# Mutating a minibinder against a staphylococcal monooxygenase

The target is the antibiotic biosynthesis monooxygenase of Staphylococcus saprophyticus, possibly a single domain of it: MKIYASYGTFGYLNQIRLNNPDHNLLQFSASDSSVILEETDQTSVLKQPLVYDVLKAEGDLNENYFYSVIFVPTSEDHAYQLEKRLENITADFKQFAGYRSYRFLKPDQGLTYKIYFGFESRTAYEDFKASSIFKDNFSFKY

The starting binder has 75 residues: SESLEELMKKLVKQAVKLLRDNGIDIDVSKFDLSLKFDKEDSEVILKMKSKDGKVTIEFVVDEDDGTPVISLDIS

Folding the sequences together gives this model.
Amino acid sequence: MKIYASYGTFGYLNQIRLNNPDHNLLQFSASDSSVILEETDQTSVLKQPLVYDVLKAEGDLNENYFYSVIFVPTSEDHAYQLEKRLENITADFKQFAGYRSYRFLKPDQGLTYKIYFGFESRTAYEDFKASSIFKDNFSFKY
Amino acid sequence: SESLEELMKKLVKQAVKLLRDNGIDIDVSKFDLSLKFDKEDSEVILKMKSKDGKVTIEFVVDEDDGTPVISLDIS
Repeated sequence: MKIYASYGTFGYLNQIRLNNPDHNLLQFSASDSSVILEETDQTSVLKQPLVYDVLKAEGDLNENYFYSVIFVPTSEDHAYQLEKRLENITADFKQFAGYRSYRFLKPDQGLTYKIYFGFESRTAYEDFKASSIFKDNFSFKY
Repeated sequence: SESLEELMKKLVKQAVKLLRDNGIDIDVSKFDLSLKFDKEDSEVILKMKSKDGKVTIEFVVDEDDGTPVISLDIS
């Protein structure tokens, strides 16, 4: 399973989504930028996307949820240690009110890993972020 | 030793570059910026809050040789 991401203007990306209704295409806006995501094991409809392997997944991605995207740049020397640490997390995120989705993504090119947390609301995510579970598993200190 | 203004400019430049390398282009002038120092965790935190309230960016740098991490919250 892979996630494909393309960035651009809202109008440009929204046309891709409208022209491909049979594909699971999710669109998010952040300031002046928009991103469209496709999670699939088949050929993506996006042109020249950023490509990620999905190493961990819980729940469904839904553009109506609140999302926090965490970018974790690393090095060749530390990449596999980071992967192993995050893949081996056994914490139960479902105990947190409003939890909806999780993705841990390995980039196809480069060394910046991505983590997606989807919650019903910002407030629900902030409560999770303040928890010992978040602090113990997503504090990138060495 | 760096002034707080110099440190903020350095961290903003790093955060913008990290986001741009990952396909996200932001206009810093649309954000309110602040710095927080967490002595217990030895971290410097740049927080960027969009003036429209929809986006929060948090760039965390560990003074003790951690991976610098950026989070982008979208509502």

The site spans the target's sheet, including the strand from Phe66 to Pro73, along with helical residues such as Arg122 and Lys129, a loop at Asp32 and the tail from Phe140 to Tyr142. The binder's last strand pairs with that target strand, and its first helix rests beside target Phe71.

Every structure here is computed, and every binding outcome is inferred from those structures without experiment. Each round mutates the best design so far, called the parent.

## p.Leu19Val/p.Lys30Tyr

Q: What happens when helix residue Leu19 becomes valine and loop residue Lys30 becomes tyrosine?

A: The mutant is predicted to bind more weakly, so the parent stays. Binder Leu19 rests against target Phe71, which the shorter valine no longer reliably reaches. Tyr30 also gives up lysine's salt bridge to target Asp32. Either loss could be responsible.

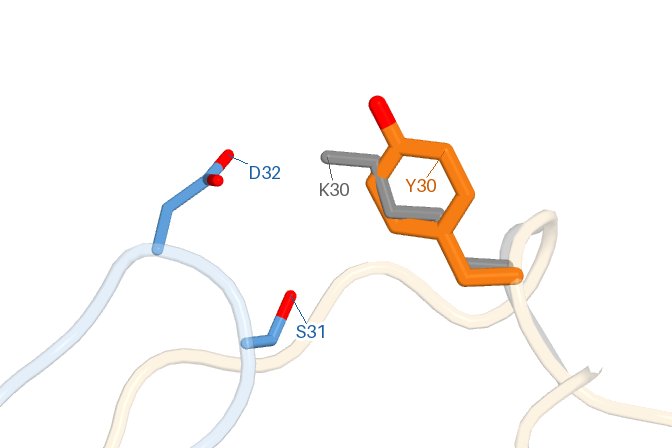
Binder p.Lys30Tyr beside target Ser31 and Asp32, with the old side chain gray, the new one orange and target residues blue. Throughout, dashed lines are the polar contacts of just the one model drawn; the description keeps to bonds found in a majority of the models.

## p.Gly23Trp

Q: How does the binder respond to tryptophan at loop position 23?

A: Predicted binding is about the same, and the parent remains. Tryptophan lies against target Tyr7 and Leu50, which glycine only grazes. Binder Asp25, however, loses its backbone hydrogen bond to target Ser33, perhaps offsetting the gain.

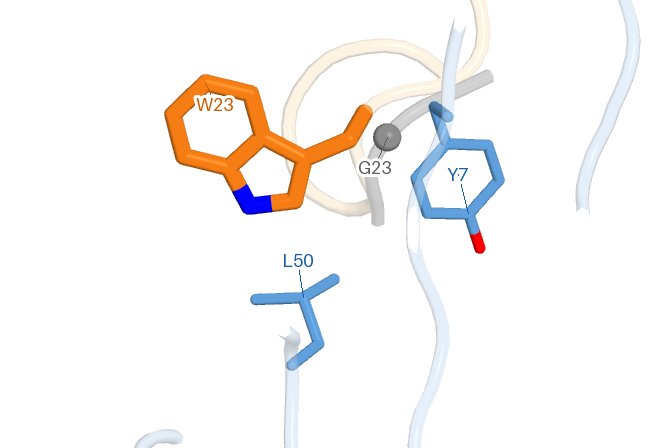
Binder p.Gly23Trp with target Tyr7 and Leu50.

## p.Lys30Tyr/p.Thr56Asn

Q: What if Tyr30 comes with asparagine at strand position 56?

A: The model shows no real change in binding, and neither mutation is kept. The salt bridge to target Asp32 disappears again, while binder residue 56 only brushes target Arg122 in either form. The bridge seems dispensable, which casts suspicion on p.Leu19Val in the first round.

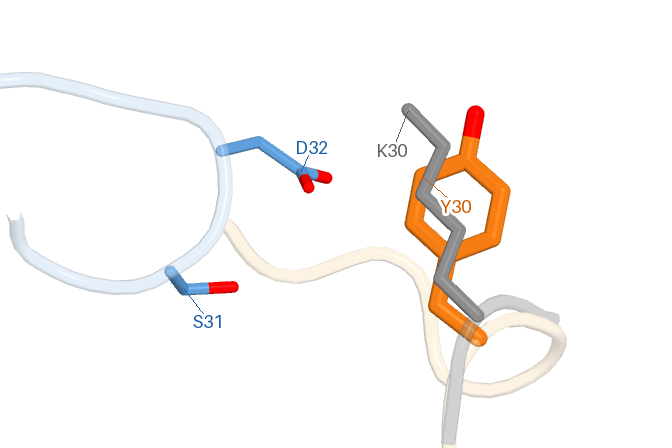
Binder p.Lys30Tyr with target Ser31 and Asp32.

## p.Asn22Leu/p.Thr67Val

Q: What follows when helix residue Asn22 and loop residue Thr67 both turn hydrophobic?

A: This pair is predicted to bind more weakly and is dropped. Leu22 meets the same target residues as asparagine, Phe71 and Thr112. Val67 keeps the backbone bond to target Phe140 but loses touch with target Val72, and binder Leu19 slips off target Phe71. The two mutations' effects cannot be separated.

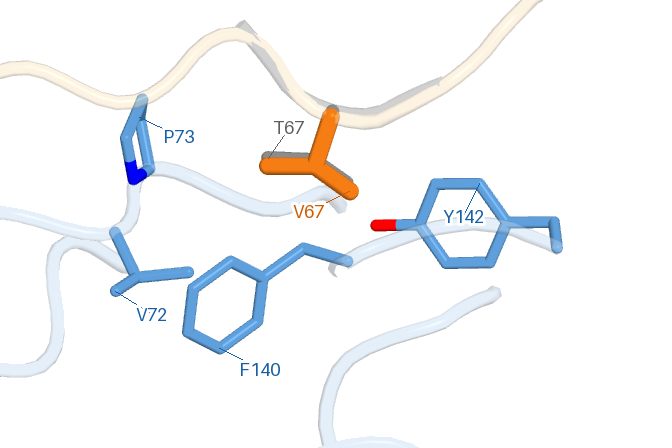
Binder p.Thr67Val with target Val72, Pro73, Phe140 and Tyr142.

## p.Asp41Asn/p.Lys54Met

Q: What is the effect of neutralizing loop residues Asp41 and Lys54?

A: Computed binding stays level, and so the parent stands. Binder residue 41 keeps its backbone hydrogen bond to target Lys141, a bond that needs no side-chain charge. Residue 54 hardly reaches target Arg122 as either lysine or methionine.

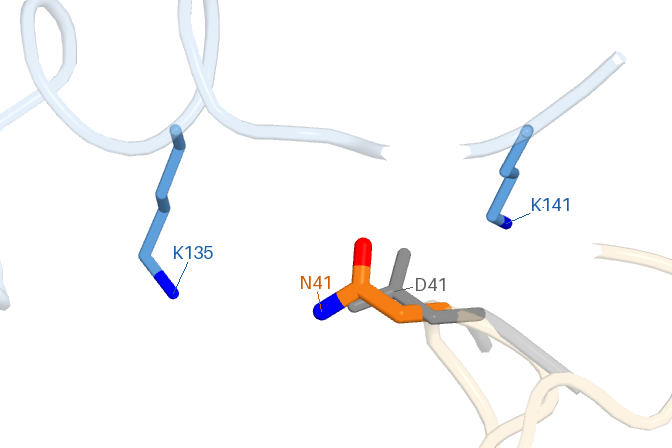
Binder p.Asp41Asn with target Lys135 and Lys141.

## p.Asn22Phe/p.Leu72Ser

Q: How does phenylalanine at helix position 22 fare alongside serine at strand position 72?

A: The design is predicted to bind much more weakly and is discarded. In the parent, binder Asn22 touches target Phe71 and Thr112, and binder Leu72 pairs with the backbone of target Val69. The mutant cannot be placed on the target with confidence, so any explanation is tentative: the ring may crowd the site, or serine may weaken the strand.

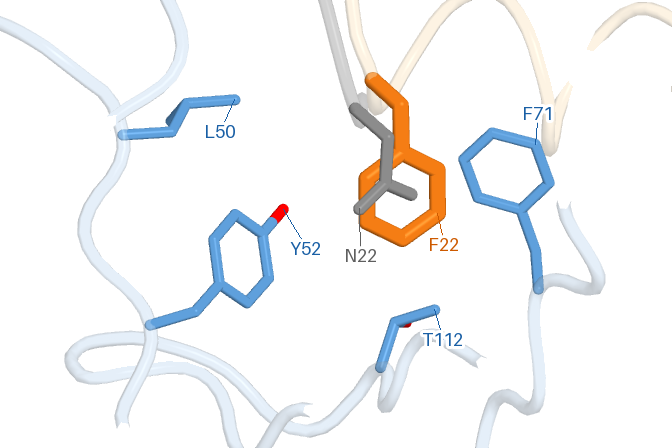
Binder p.Asn22Phe with target Leu50, Tyr52, Phe71 and Thr112.

## p.Glu43Gln

Q: What does replacing strand residue Glu43 with its amide do?

A: It leaves predicted binding essentially unchanged and is not retained. The salt bridge to target Lys141 goes, while binder Asp65 gains a backbone bond to target Tyr142. Either the bridge is worth little or the new bond compensates.

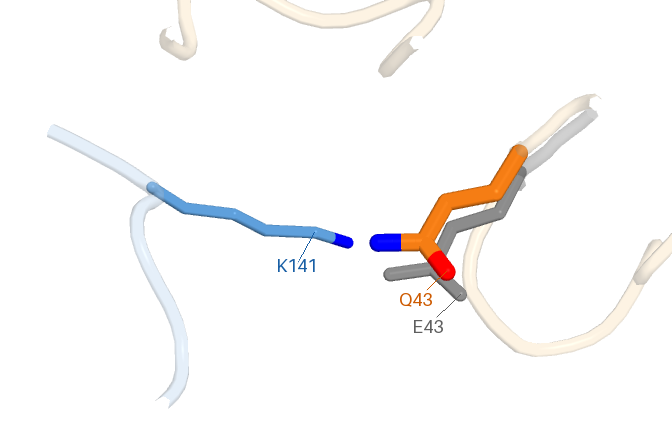
Binder p.Glu43Gln with target Lys141.

## p.Lys30Arg

Q: What happens with arginine at loop position 30?

A: Binding is expected to be similar, so lysine stays. Arginine keeps the positive charge and the salt bridge to target Asp32, though it loses lysine's close packing against that residue.

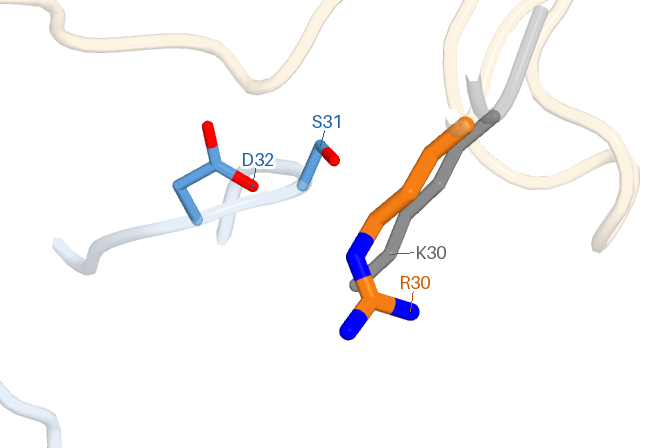
Binder p.Lys30Arg with target Ser31 and Asp32.

## p.Asp62Ser/p.Asp73Gly

Q: What results when strand residues Asp62 and Asp73 become serine and glycine?

A: The mutant is predicted to bind more tightly and becomes the parent. Binder Asp73 hydrogen-bonds to target Ser68 and forms a salt bridge with target Arg122, but also sits near the like charge of target Glu126. Glycine removes the attractions and the repulsion together. Ser62 largely releases target Lys141, which binder Asp64 takes up in a salt bridge. Relief of repulsion or the rearranged loop contacts may explain the gain, but neither mutation is tested alone.

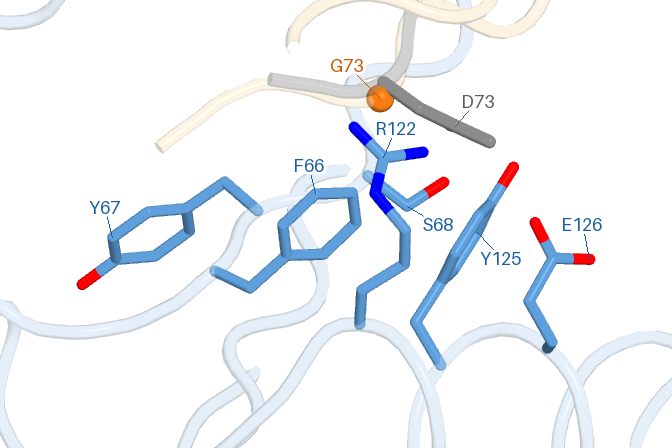
Binder p.Asp73Gly with target Phe66, Ser68, Arg122 and Glu126.

## p.Ile24Trp

Q: How does tryptophan compare with isoleucine at loop position 24?

A: With tryptophan the binder is predicted to bind more tightly, and the mutation carries forward. Isoleucine meets target Tyr7 and Phe71. The broad indole keeps both and spreads over target Ala30, Ser33, Ser34 and Val35, probably burying surface that the smaller side chain leaves open.

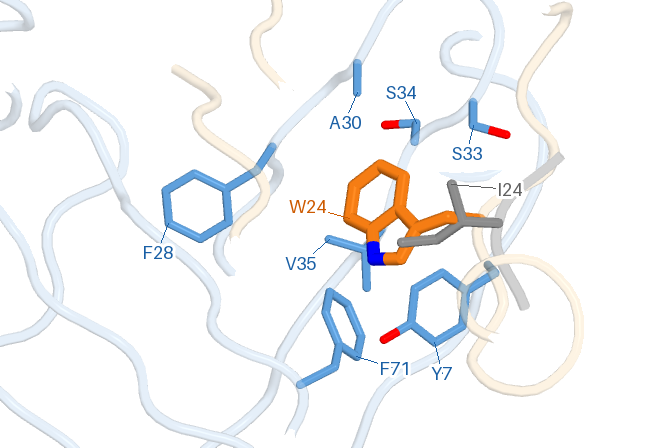
Binder p.Ile24Trp with target Tyr7, Ala30, Ser33, Ser34, Val35 and Phe71.

## p.Ile70Leu

Q: What comes of exchanging isoleucine for leucine at strand position 70?

A: The new design is predicted to bind more tightly and replaces the parent. Both isomers pair with the backbone of target Phe71 and lean on its side chain. Binder Leu18 now reaches that ring too, although some contacts near binder Thr67 and Val69 are lost. A better fit is plausible, but the contacts do not clearly explain the gain.

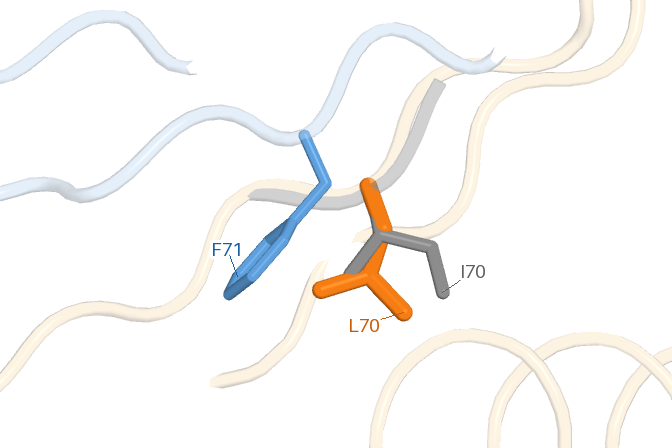
Binder p.Ile70Leu with target Phe71.

## p.Trp24Asn

Q: What if loop position 24 carries asparagine?

A: This version is predicted to bind more weakly, so tryptophan stays. The small polar side chain only skims target Tyr7 and Phe71 and abandons the rest of the patch. Together with the isoleucine comparison, this suggests the position rewards a large, flat side chain.

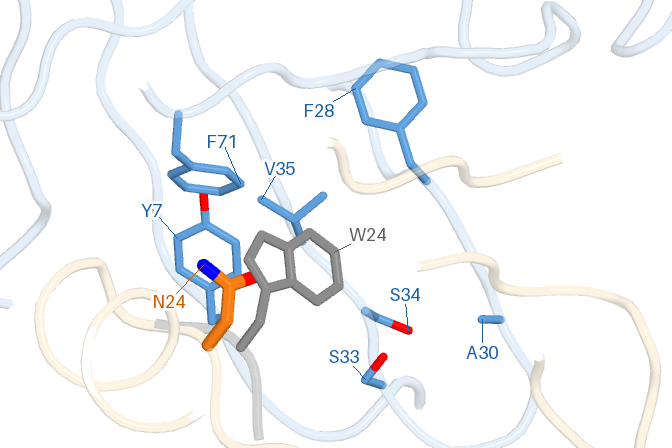
Binder p.Trp24Asn with target Tyr7, Ala30, Ser33, Ser34, Val35 and Phe71.

## p.Thr67Tyr/p.Ser75Ala

Q: How do tyrosine at loop position 67 and alanine at the binder's C terminus perform?

A: Predicted binding is much as before, and the parent is kept. Tyrosine replaces threonine's hydrogen bond to the target Pro73 backbone with bonds to the backbones of target His78 and Leu82, and packs widely against the tail. Ala75 loosens contact with target Phe66. That loss may offset the gain, or the extra contacts may add little.

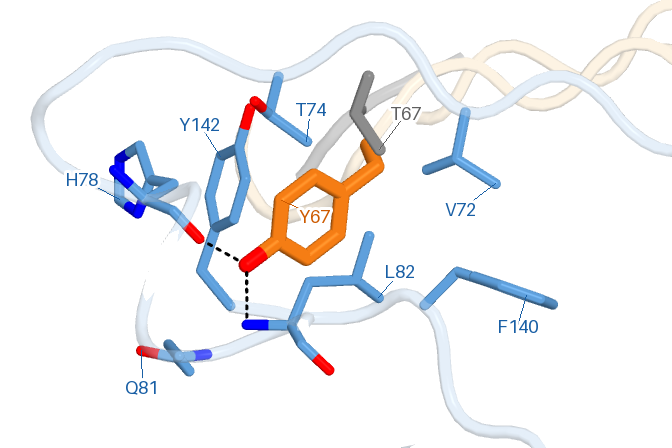
Binder p.Thr67Tyr with target Val72, His78, Leu82, Phe140 and Tyr142.

## p.Val69Ile

Q: What does an extra methyl group do at strand position 69?

A: It makes no appreciable difference to modelled binding, and valine remains. Isoleucine keeps the contact with target Phe140 and adds target Val72. Either branched hydrophobic residue appears adequate.

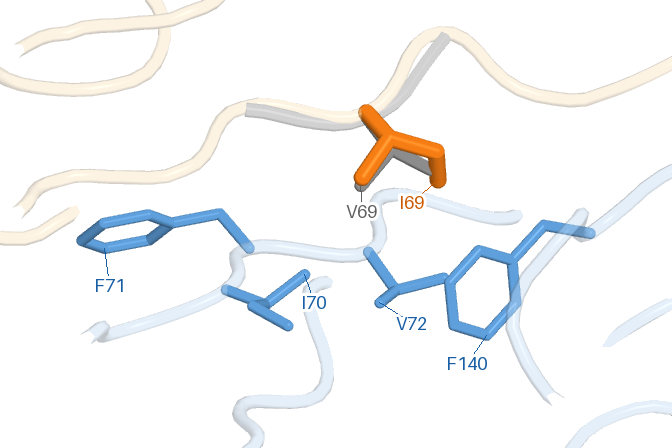
Binder p.Val69Ile with target Val72 and Phe140.

## p.Asn22Asp/p.Ser71Asp

Q: What happens with aspartate at both helix position 22 and strand position 71?

A: The pair is predicted to bind more tightly, giving a new parent. Asn22 only packs against target Phe71, Thr112 and Lys114, whereas Asp22 forms a salt bridge with that lysine and a hydrogen bond to target Tyr7. Binder Ser71 makes little contact, but Asp71 pairs with target Lys129 and hydrogen-bonds to target Ser68 and Tyr125. Each carboxylate finds a positive charge and hydroxyl support, a likely source of the gain, though their shares are unknown.

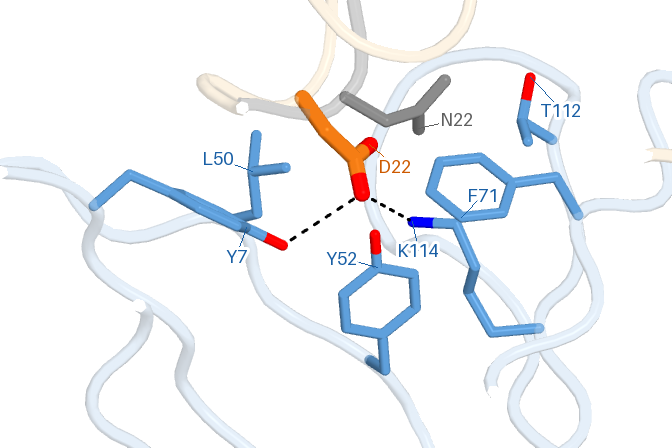
Binder p.Asn22Asp with target Tyr7, Leu50, Phe71 and Lys114.

## p.Leu70Tyr/p.Ile74Phe

Q: How do aromatic rings fare at strand positions 70 and 74?

A: The mutant is predicted to bind far more weakly, and the parent stays. Tyr70 still meets target Phe71, and Phe74 still meets target Phe28, Tyr67 and Val69. Binder Leu18, however, leaves target Pro73, and binder Asp22 loses packing on target Tyr7 and Leu50. Added bulk may displace the helix, although the contacts explain little of so large a drop.

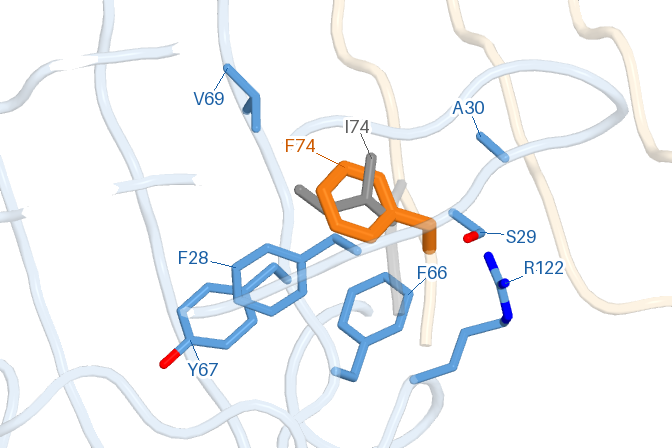
Binder p.Ile74Phe with target Phe28, Tyr67 and Val69.

## p.Asp22Gly/p.Leu72Tyr

Q: What follows from glycine at helix position 22 with tyrosine at strand position 72?

A: This combination is predicted to bind much more weakly and is set aside. Glycine offers backbone hydrogen bonds to target Tyr7 and Lys114 but loses the salt bridge and packing, and it tends to destabilize helices. Tyr72 keeps leucine's contacts and adds target Ala30, yet could crowd the interface. Either mutation may contribute.

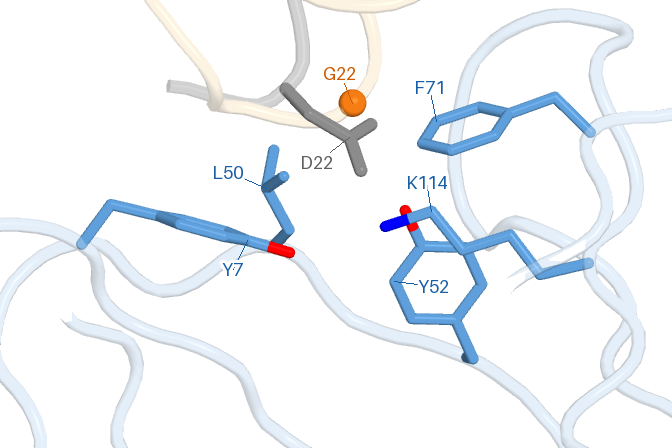
Binder p.Asp22Gly with target Tyr7, Leu50, Phe71 and Lys114.

## p.Gly73Ile

Q: What does isoleucine do at strand position 73?

A: The binder is predicted to bind more weakly, so glycine is retained. Isoleucine packs against target Phe66 and Tyr125, where glycine makes scarcely any contact, but binder Asp22, Val55 and Thr67 each lose packing elsewhere. A side chain here may keep the two proteins from settling together, which would also fit the earlier gain on removing aspartate.

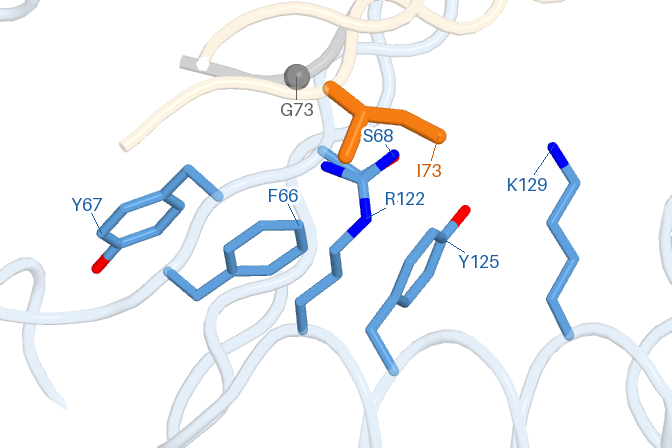
Binder p.Gly73Ile with target Phe66, Ser68, Arg122 and Tyr125.

## The final design

The best design carries p.Asn22Asp/p.Ile24Trp/p.Asp62Ser/p.Ile70Leu/p.Ser71Asp/p.Asp73Gly. It is predicted to bind far more tightly than the starting binder, with a confidently modelled interface.

Its sequence is: SESLEELMKKLVKQAVKLLRDDGWDIDVSKFDLSLKFDKEDSEVILKMKSKDGKVTIEFVVSEDDGTPVLDLGIS

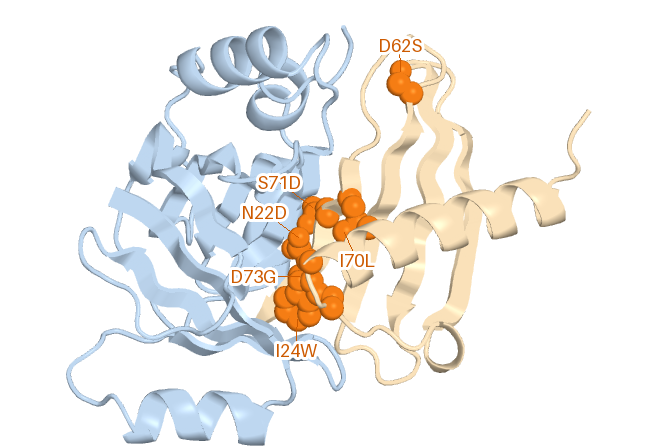
The final complex, with the target pale blue, the binder pale orange and side chains that differ from the start as orange spheres.

## What this target wants from a binder

The predictions favor a binder that extends the target's sheet, with binder residues 70, 72 and 74 pairing with the backbones of target Phe71, Val69 and Tyr67. Leucine is preferred at binder position 70, while the original Leu72 and Ile74 persist. Binder Leu19 helps cover target Phe71, and a large aromatic at binder position 24 covers the patch from target Tyr7 to Ala30 and Val35.

They also favor aspartates at binder positions 22 and 71, tested only together, facing target Lys114 and Lys129 with hydroxyl groups nearby. Glycine fares best at binder position 73. The charges at binder positions 30, 41, 43 and 54 seem to matter little, and extra packing from positions 23, 67 and 69 brings no clear predicted gain.

The clearest things to avoid are a small polar residue at binder position 24 and a bulky branched one at 73. Evidence from paired mutations also warns against shortening binder Leu19, putting hydrophobic residues or glycine at 22, serine at 72, or aromatic rings at 70, 72 and 74.